# Nanobody mutations at a modelled interface with ribosomal protein L7Ae

The starting design was a 124-residue nanobody (VHH) modelled against ribosomal protein L7Ae from Proteinivoraceae. All structures here were computed, and every verdict on binding is a prediction from a modelled interface, not a measurement.

Target: MSVSNNNYIASLLGLAQRAGKLSSGTVAVLKAIDKNRAKLVIIANDISDNSIQKIINKCKNKRIPMIKFVEKETLGHYIGKGLRAVISINDQNFATTILKKWEGEIL

Starting design: QVQLVESGGGLVQAGGSLRLSCAASRRGEYPLVNAWFRQAPGKEREFVAKILMTVDLTTYGDSVKGRFTISRDNAEYLVYLQMDSLKPEDTAVYYCAALDGIWYTNSEKEFDYWGQGTQVTVSS

This is the structural model for those sequences.
């Protein structure tokens, strides 16, 4: 169920933000990738192609997995921010837990 | 150019086990995701299992969860599918697939490379 999975992932994003394990916004995410902090990159469904291409190229070079998740407004809301087209999860445990839930494992 | 070669298929009785292997034709860096798919006669190709190679995160299709295990051997650049408690409905051609891209997915259309398949037949 996508709604219950969305709620669980939203909780993990909030926790990651409060733990200092999340970067949000294009500039911060690119920096996190460059510094080898990013373990998972999350892209809003309504991101423009121009905004995403540089992130895609860097993630490919660094072998960082990407997922698309919710709209910009919702993504920002989950982490207590305004619109956010892109975030990175900078902790492997948070990233792995999110990826497990993303592919339909229901708790 | 990466070529994937499956092996280990065959005929087995229900309740039995088989181990499938997937090898690259050329040794190199592991892809981001390795996966197994299967296709039974008259059915669409079905996701079986995948492994995210950077951290060994495994994911399984509902029909095989608890019976199948995907794993890898870093030293030999091999990916395995251990199939236990086999049922006649597991009869299919099993395909190894690799994703060199970055999108974490179960969708077959996102996988870049495919093997030719190996037949698994489970008799009752």
């Amino acid at each position: 169920m996508s709604v219950s999975n969305n709620n669980y992932i939203a909780s993990l994003l909030g926790l990651a933000q409060r733990a200092g394990k999340l970067s949000s916004g294009t500039v911060a995410v690119l920096k996190a990738i460059d510094k080898n902090r990013a373990k998972l990159v999350i892209i809003a469904n309504d991101i423009s192609d121009n905004s995403i291409q540089k992130i895609i190229n860097k993630c490919k070079n660094k072998r960082i997995p990407m997922i698309k998740f919710v709209e910009k407004e919702t993504l920002g809301h989950y982490i207590g921010k305004g619109l956010r087209a892109v975030i990175s999860i900078n902790d492997q445990n948070f990233a792995t837990t999110i990826l497990k839930k993303w592919e339909g494992e229901i708790l | 150019q990466v070529q994937l070669v499956e092996s280990g298929g065959g005929l087995v009785q229900a309740g039995g086990s088989l181990r499938l292997s997937c090898a690259a034709s050329r040794r190199g860096e592991y892809p981001l995701v390795n996966a197994w798919f299967r296709q039974a006669p008259g059915k669409e190709r079905e996701f079986v299992a995948k492994i995210l190679m950077t951290v060994d995160l495994t994911t399984y299709g509902d029909s095989v969860k608890g019976r199948f295990t995907i794993s890898r051997d870093n030293a030999e650049y091999l990916v395995y599918l251990q199939m236990d408690s086999l049922k006649p409905e597991d009869t299919a051609v099993y395909y190894c697939a690799a994703l060199d891209g970055i999108w974490y997915t179960n969708s077959e259309k996102e996988f870049d490379y495919w093997g030719q398949g190996t037949q698994v037949t489970v008799s009752s």

Numbering runs sequentially along each chain, without an antibody scheme. Mutations always refer to the binder, and target residues are identified as such.

The binder's CDR3 lay along a target strand, where Ile102 and Tyr104 formed main-chain hydrogen bonds with target Met66. Ile102 also rested against a target helix at Ile56, Cys59 and Lys60, while Trp103 covered target Ile43, Ile52 and Met66 to Lys68. Tyr104 and CDR2 residue Leu57 met a second target helix around Leu99. In CDR1, residues 30 to 32 gathered at target loop residue Arg63.

## Step 1: Leu32Arg and Thr105Val

Predicted affinity fell sharply relative to the starting design. Leu32 had rested against target Arg63, whereas Thr105 had no lasting contact. The variant could not be placed reliably, so its contacts were unknown. Setting one arginine beside another may have been repulsive, although neither mutation was tested alone.

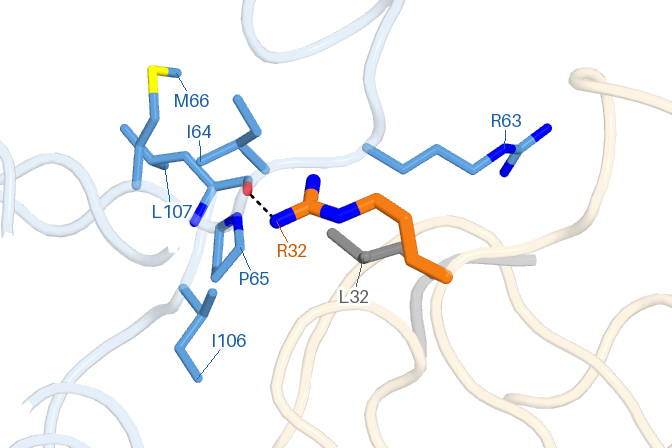
Leu32Arg near target Arg63 and Pro65, with the old side chain gray, the new one orange and target residues blue. Throughout, dashed lines are the polar contacts of just the one model drawn; the description keeps to bonds found in a majority of the models.

## Step 2: Met53Leu and Val55Asp

This CDR2 pair underperformed in silico. Met53 had only grazed target Arg63, and Val55 target Gln92. No dependable binding mode emerged, and such light original contacts did not explain the loss.

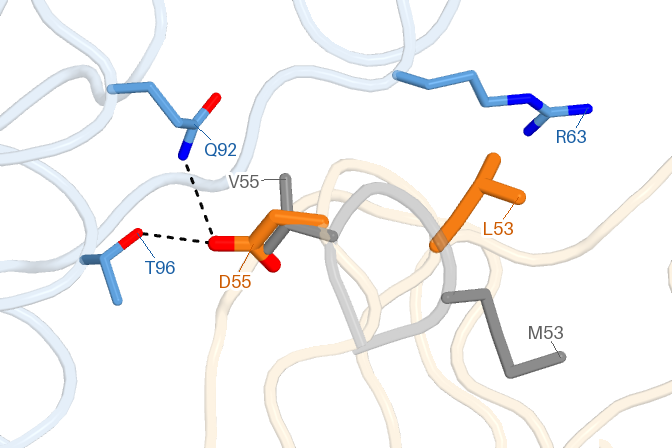
Val55Asp and Met53Leu with target Arg63, Gln92 and Thr96.

## Step 3: Glu29Tyr and Leu52Ile

The modelled interaction got weaker with these mutations. Glu29 in CDR1 had no persistent partner, and Leu52 in CDR2 brushed target Pro65 and Leu99. The variant's placement was uncertain, leaving the cause unclear.

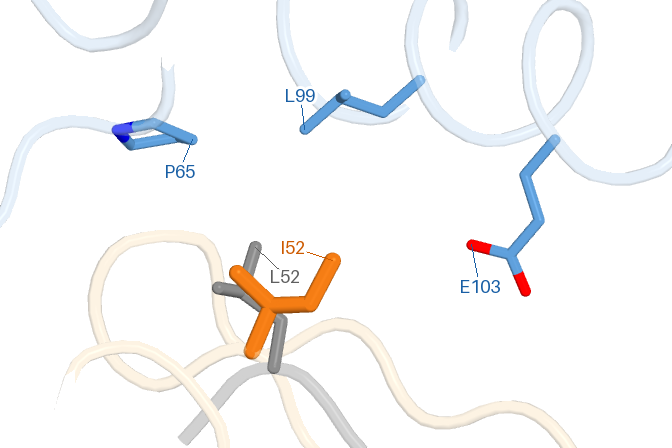
Leu52Ile beside target Pro65, Leu99 and Glu103.

## Step 4: Trp103Phe and Tyr104Val

Changing both CDR3 aromatics was predicted to be harmful. Trp103 had covered a largely hydrophobic patch, and Tyr104 had lain against target Leu99 and Trp102. No trustworthy complex was obtained. Valine has far less reach than tyrosine and may have left that surface uncovered, but the two effects could not be separated.

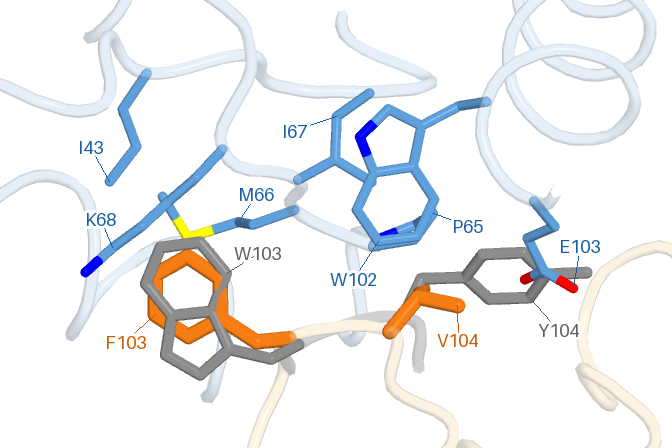
Trp103Phe and Tyr104Val with target Ile43, Met66, Ile67 and Trp102.

## Step 5: Leu32Asp, Leu57Asn and Tyr104Ser

This variant was predicted to bind more weakly. The original side chains had made nonpolar contact with target Arg63, with Leu99 and Lys100, and with Leu99 and Trp102, respectively. Its position was unresolved, but smaller polar groups would plausibly have given up packing in all three CDRs.

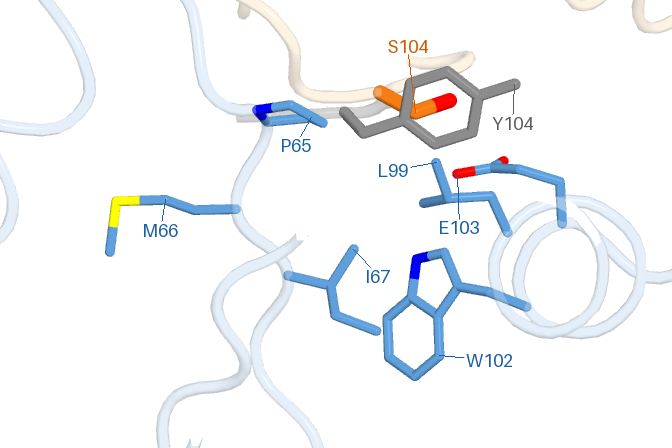
Tyr104Ser, overlaid on the earlier design's pose, near target Leu99 and Trp102.

## Step 6: Leu57Arg and Asn106Gly

Predicted affinity dropped with this pair. Leu57 had leaned on target Leu99 and Lys100, while Asn106 in CDR3 just reached target Glu103. The model gave no clear arrangement. Arginine may have been ill suited to a leucine and a lysine as neighbours, and glycine may have loosened the loop.

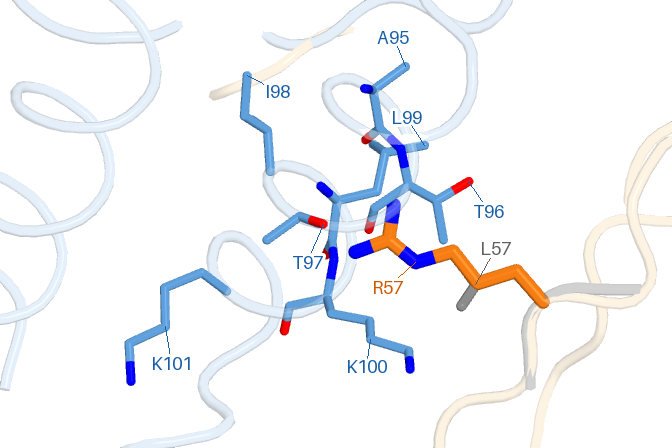
Leu57Arg, overlaid on the earlier design's pose, near target Thr96, Leu99 and Lys100.

## Step 7: Pro31Trp, Leu57Glu and Tyr104Asn

Together these made the modelled interaction much weaker. The Pro31 backbone had hydrogen-bonded to target Arg63, and the other two residues had shared target Leu99. With no reliable structure, one possible reading was that polar replacements served this leucine poorly; the bulky tryptophan could also have contributed.

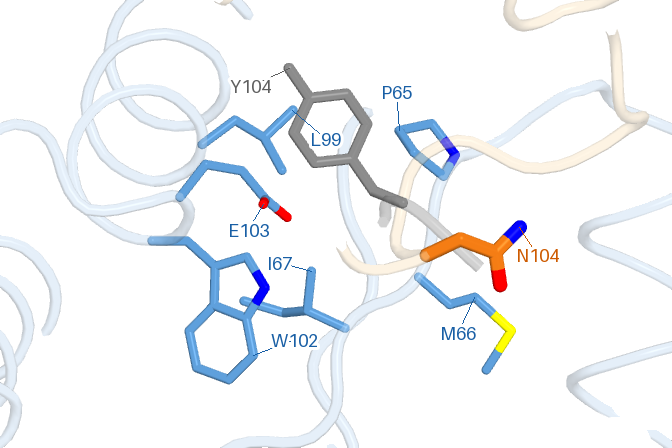
Tyr104Asn, overlaid on the earlier design's pose, with target Met66, Leu99 and Trp102.

## Step 8: Glu29Lys, Pro31Leu and Ile102Val

This combination outperformed the starting design by a wide margin in silico and became the current lead. Lys29 gained a backbone hydrogen bond to target Arg63, and Leu31 kept the one made by proline. Val102 preserved isoleucine's packing and its main-chain bond to target Met66, while Trp103 now also reached target Ile56. The shorter valine may have let CDR3 settle closer, but no single mutation could be credited.

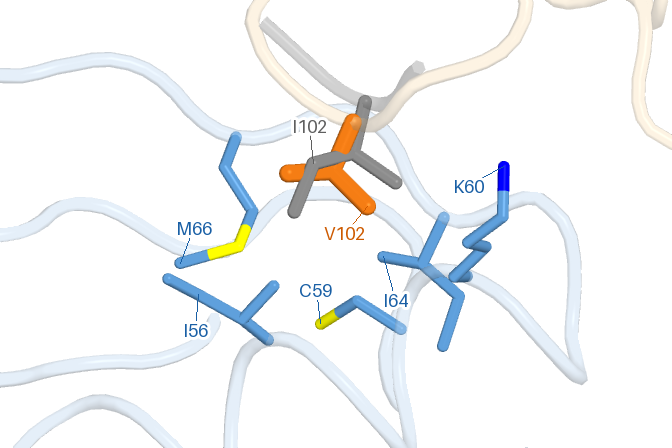
Ile102Val among target Ile56, Cys59, Lys60 and Met66.

## Step 9: Leu31Met, Leu32Ile and Leu57Tyr

Against the current lead, predicted affinity fell steeply. Tyr57 kept leucine's contacts and added hydrogen bonds to target Glu103 and the target Lys100 backbone. Ile32 touched target Arg63 as well as Pro65. However, Met31 lacked the backbone bond to Arg63, and Val102 lost target Ile56. The additions at the edge apparently did not make up for a poorer fit elsewhere.

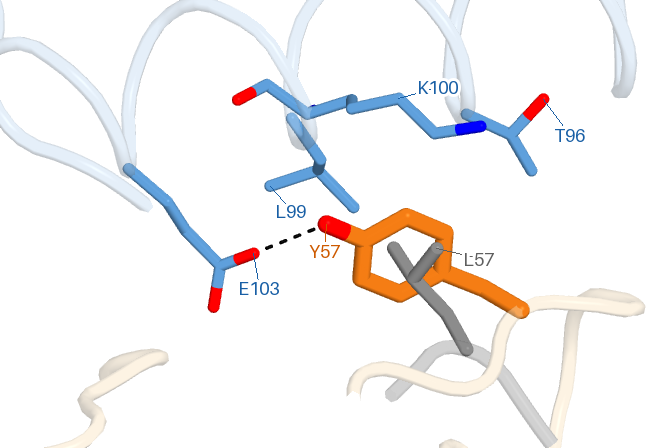
Leu57Tyr with target Thr96, Leu99, Lys100 and Glu103.

## Step 10: Lys29Gln, Asp100Gly and Thr105Asp

These mutations were predicted to be very harmful. The backbone hydrogen bonds from residue 29 to target Arg63 and from residue 100 to target Lys60 both disappeared. Residue 105 lost its faint contact with target Glu105, and Val102 again parted from target Ile56. Glycine may have made CDR3 too flexible, besides removing an acid near a lysine.

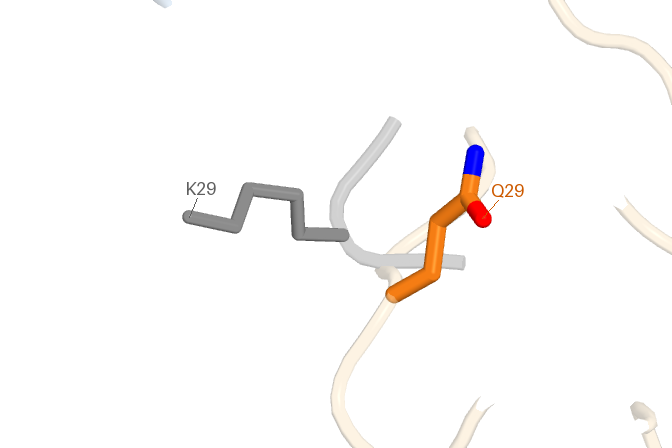
Lys29Gln, with no target residue near enough to be shown.

## Step 11: Leu57Ser, Thr105Lys and Ser107Trp

The variant underperformed badly in silico. Leu57 had covered target Thr96, Leu99 and Lys100, whereas the two CDR3 residues only skimmed the target's C-terminal end. No convincing complex formed in the model. Serine could hardly have replaced leucine's packing, and the larger CDR3 side chains may have added crowding.

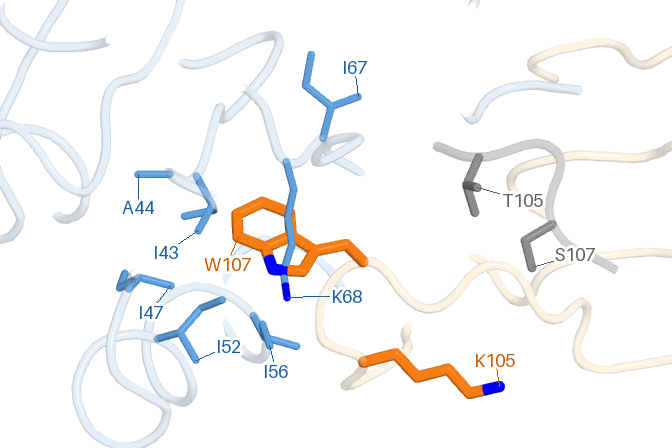
Ser107Trp and Thr105Lys, overlaid on the earlier design's pose, with target Ile43, Ile52, Ile56 and Lys68.

## Step 12: Lys50Gln, Leu52Ala and Tyr104Leu

Much weaker binding was predicted for this set. In CDR2, Lys50 had no regular contact and Leu52 only a marginal one with target Leu99. Tyr104, by contrast, had fitted against target Ile67, Leu99 and Trp102. The new pose was uncertain, but the result suggested that hydrophobicity alone might not substitute for the aromatic ring.

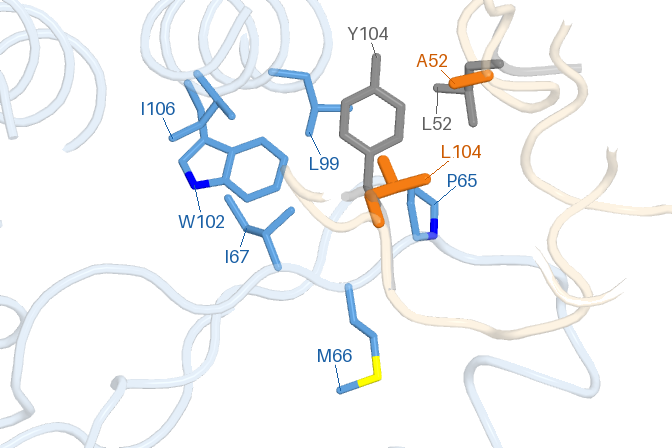
Tyr104Leu and Leu52Ala near target Ile67, Leu99 and Trp102.

## Step 13: Tyr30Glu and Lys109Glu

The modelled interaction weakened greatly with these two glutamates. Tyr30 had lightly touched target Arg63, and Lys109 in CDR3 had no stable partner on the target. The variant could not be positioned with confidence, and the old contacts offered no explanation.

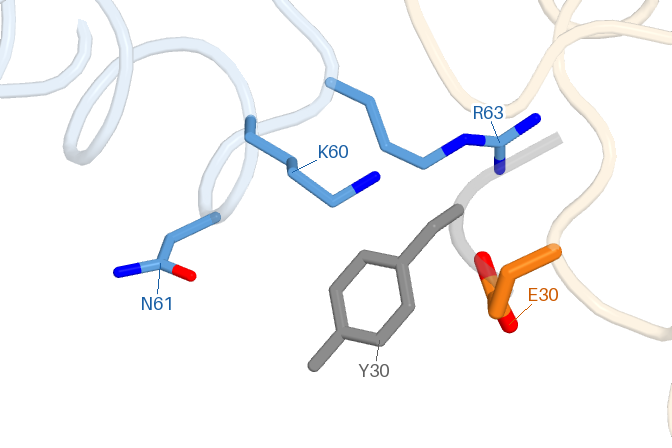
Tyr30Glu, overlaid on the earlier design's pose, near target Lys60, Asn61 and Arg63.

## Step 14: Val55Leu and Val102Pro

Predicted affinity rose, and this variant became the current lead, retaining Lys29 and Leu31. Leu55 still packed against target Gln92 and added a backbone hydrogen bond to it. Pro102 kept valine's contacts, including the main-chain bond to target Met66, presumably through its carbonyl because proline has no amide hydrogen. Elsewhere, Leu52 settled onto target Pro65, and Thr54 hydrogen-bonded to the target Arg63 backbone. A stiffer CDR3, a better-seated CDR2 or both could have accounted for the gain.

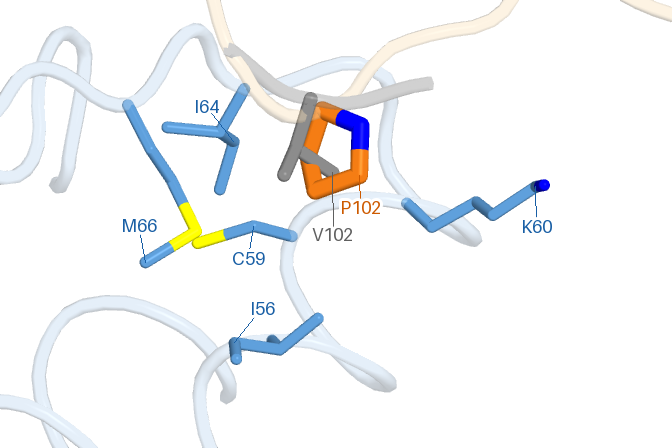
Val102Pro among target Ile56, Cys59, Lys60 and Met66.

## Step 15: Tyr30Glu and Tyr104Pro

This pair was predicted to bind far more weakly than the current lead. Tyr30 had been peripheral, but Tyr104 had bonded to target Met66 and Glu103 while packing against target Ile67, Leu99 and Trp102. No reliable pose was found. Proline removes both the aromatic ring and the backbone amide hydrogen, making it the likelier cause.

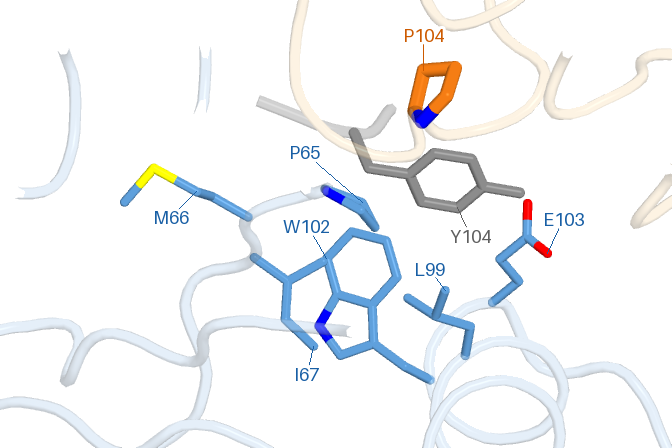
Tyr104Pro, overlaid on the earlier design's pose, with target Met66, Ile67, Trp102 and Glu103.

## Step 16: Lys29Ser, Tyr30Glu and Trp103Phe

These mutations were predicted to be harmless but brought no clear gain, so the current lead was kept. Ser29 made a backbone hydrogen bond to target Arg63, which Lys29 no longer made in the lead, and Glu30 remained marginal. Phe103 lost target Ile52 and Ile67 but held Ile43, Ile56, Met66 and Lys68. Tolerance of Phe103 and Glu30 here cast suspicion on their partner mutations in steps 4, 13 and 15, although the backgrounds differed.

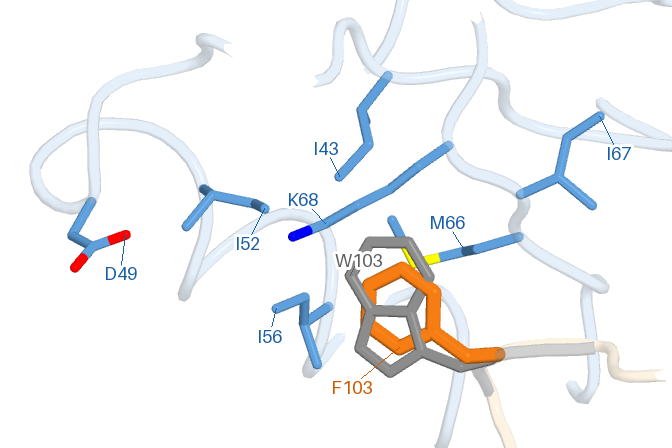
Trp103Phe with target Ile43, Ile52, Ile56 and Met66.

## Step 17: Lys29Ser, Tyr30Glu and Asp100Glu

Predicted affinity was essentially unchanged, and the variant was not carried forward. Ser29 again gained the backbone bond to target Arg63, which residue 30 still only grazed. Glu100 preserved the salt bridge that Asp100 made with target Lys60 in the lead, suggesting that either acid could span the gap.

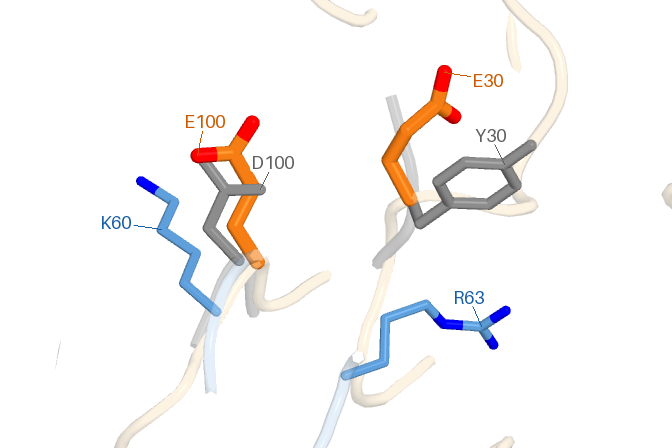
Asp100Glu and Tyr30Glu with target Lys60 and Arg63.

## Final design and the target's preferences

The best design came from step 14 and differed from the start by Glu29Lys, Pro31Leu, Val55Leu and Ile102Pro. It was predicted to bind much more tightly than the starting design, with a confidently modelled interface.

Final design: QVQLVESGGGLVQAGGSLRLSCAASRRGKYLLVNAWFRQAPGKEREFVAKILMTLDLTTYGDSVKGRFTISRDNAEYLVYLQMDSLKPEDTAVYYCAALDGPWYTNSEKEFDYWGQGTQVTVSS

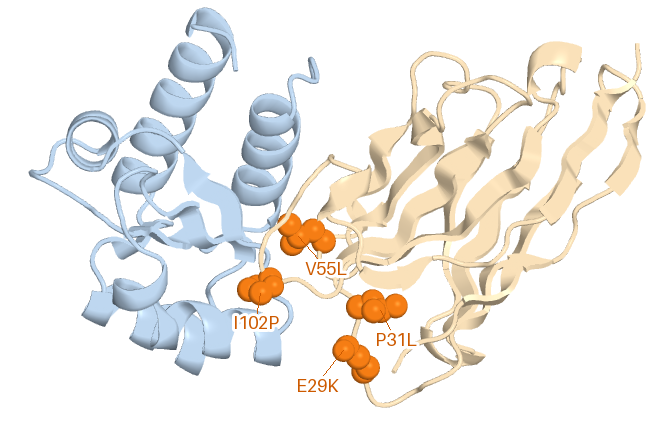
The final complex, with the target pale blue, the binder pale orange and side chains that differ from the start as orange spheres.

The predictions favored a CDR3 whose residues 102 and 104 bonded to the backbone of target Met66. A compact nonpolar residue, valine or proline, suited position 102 against target Ile56 and Cys59. Position 103 accepted either tryptophan or phenylalanine over target Ile43 and Met66, and position 104 was best left as tyrosine beside target Leu99 and Trp102.

Around this core, the favored design had an acid at 100 facing target Lys60, with Lys50 and Asn106 engaging target Glu103. Leu31, Leu32 and Thr54 held target Arg63, Leu55 met target Gln92, and Leu57 covered target Leu99 and Lys100.

Every variant that replaced Leu32, Leu57 or Tyr104 underperformed in silico, though always alongside other mutations. The predictions therefore argued against charged residues at 32, polar or bulky residues at 57, and loss of the ring at 104. Extra peripheral hydrogen bonds did not by themselves ensure tighter predicted binding.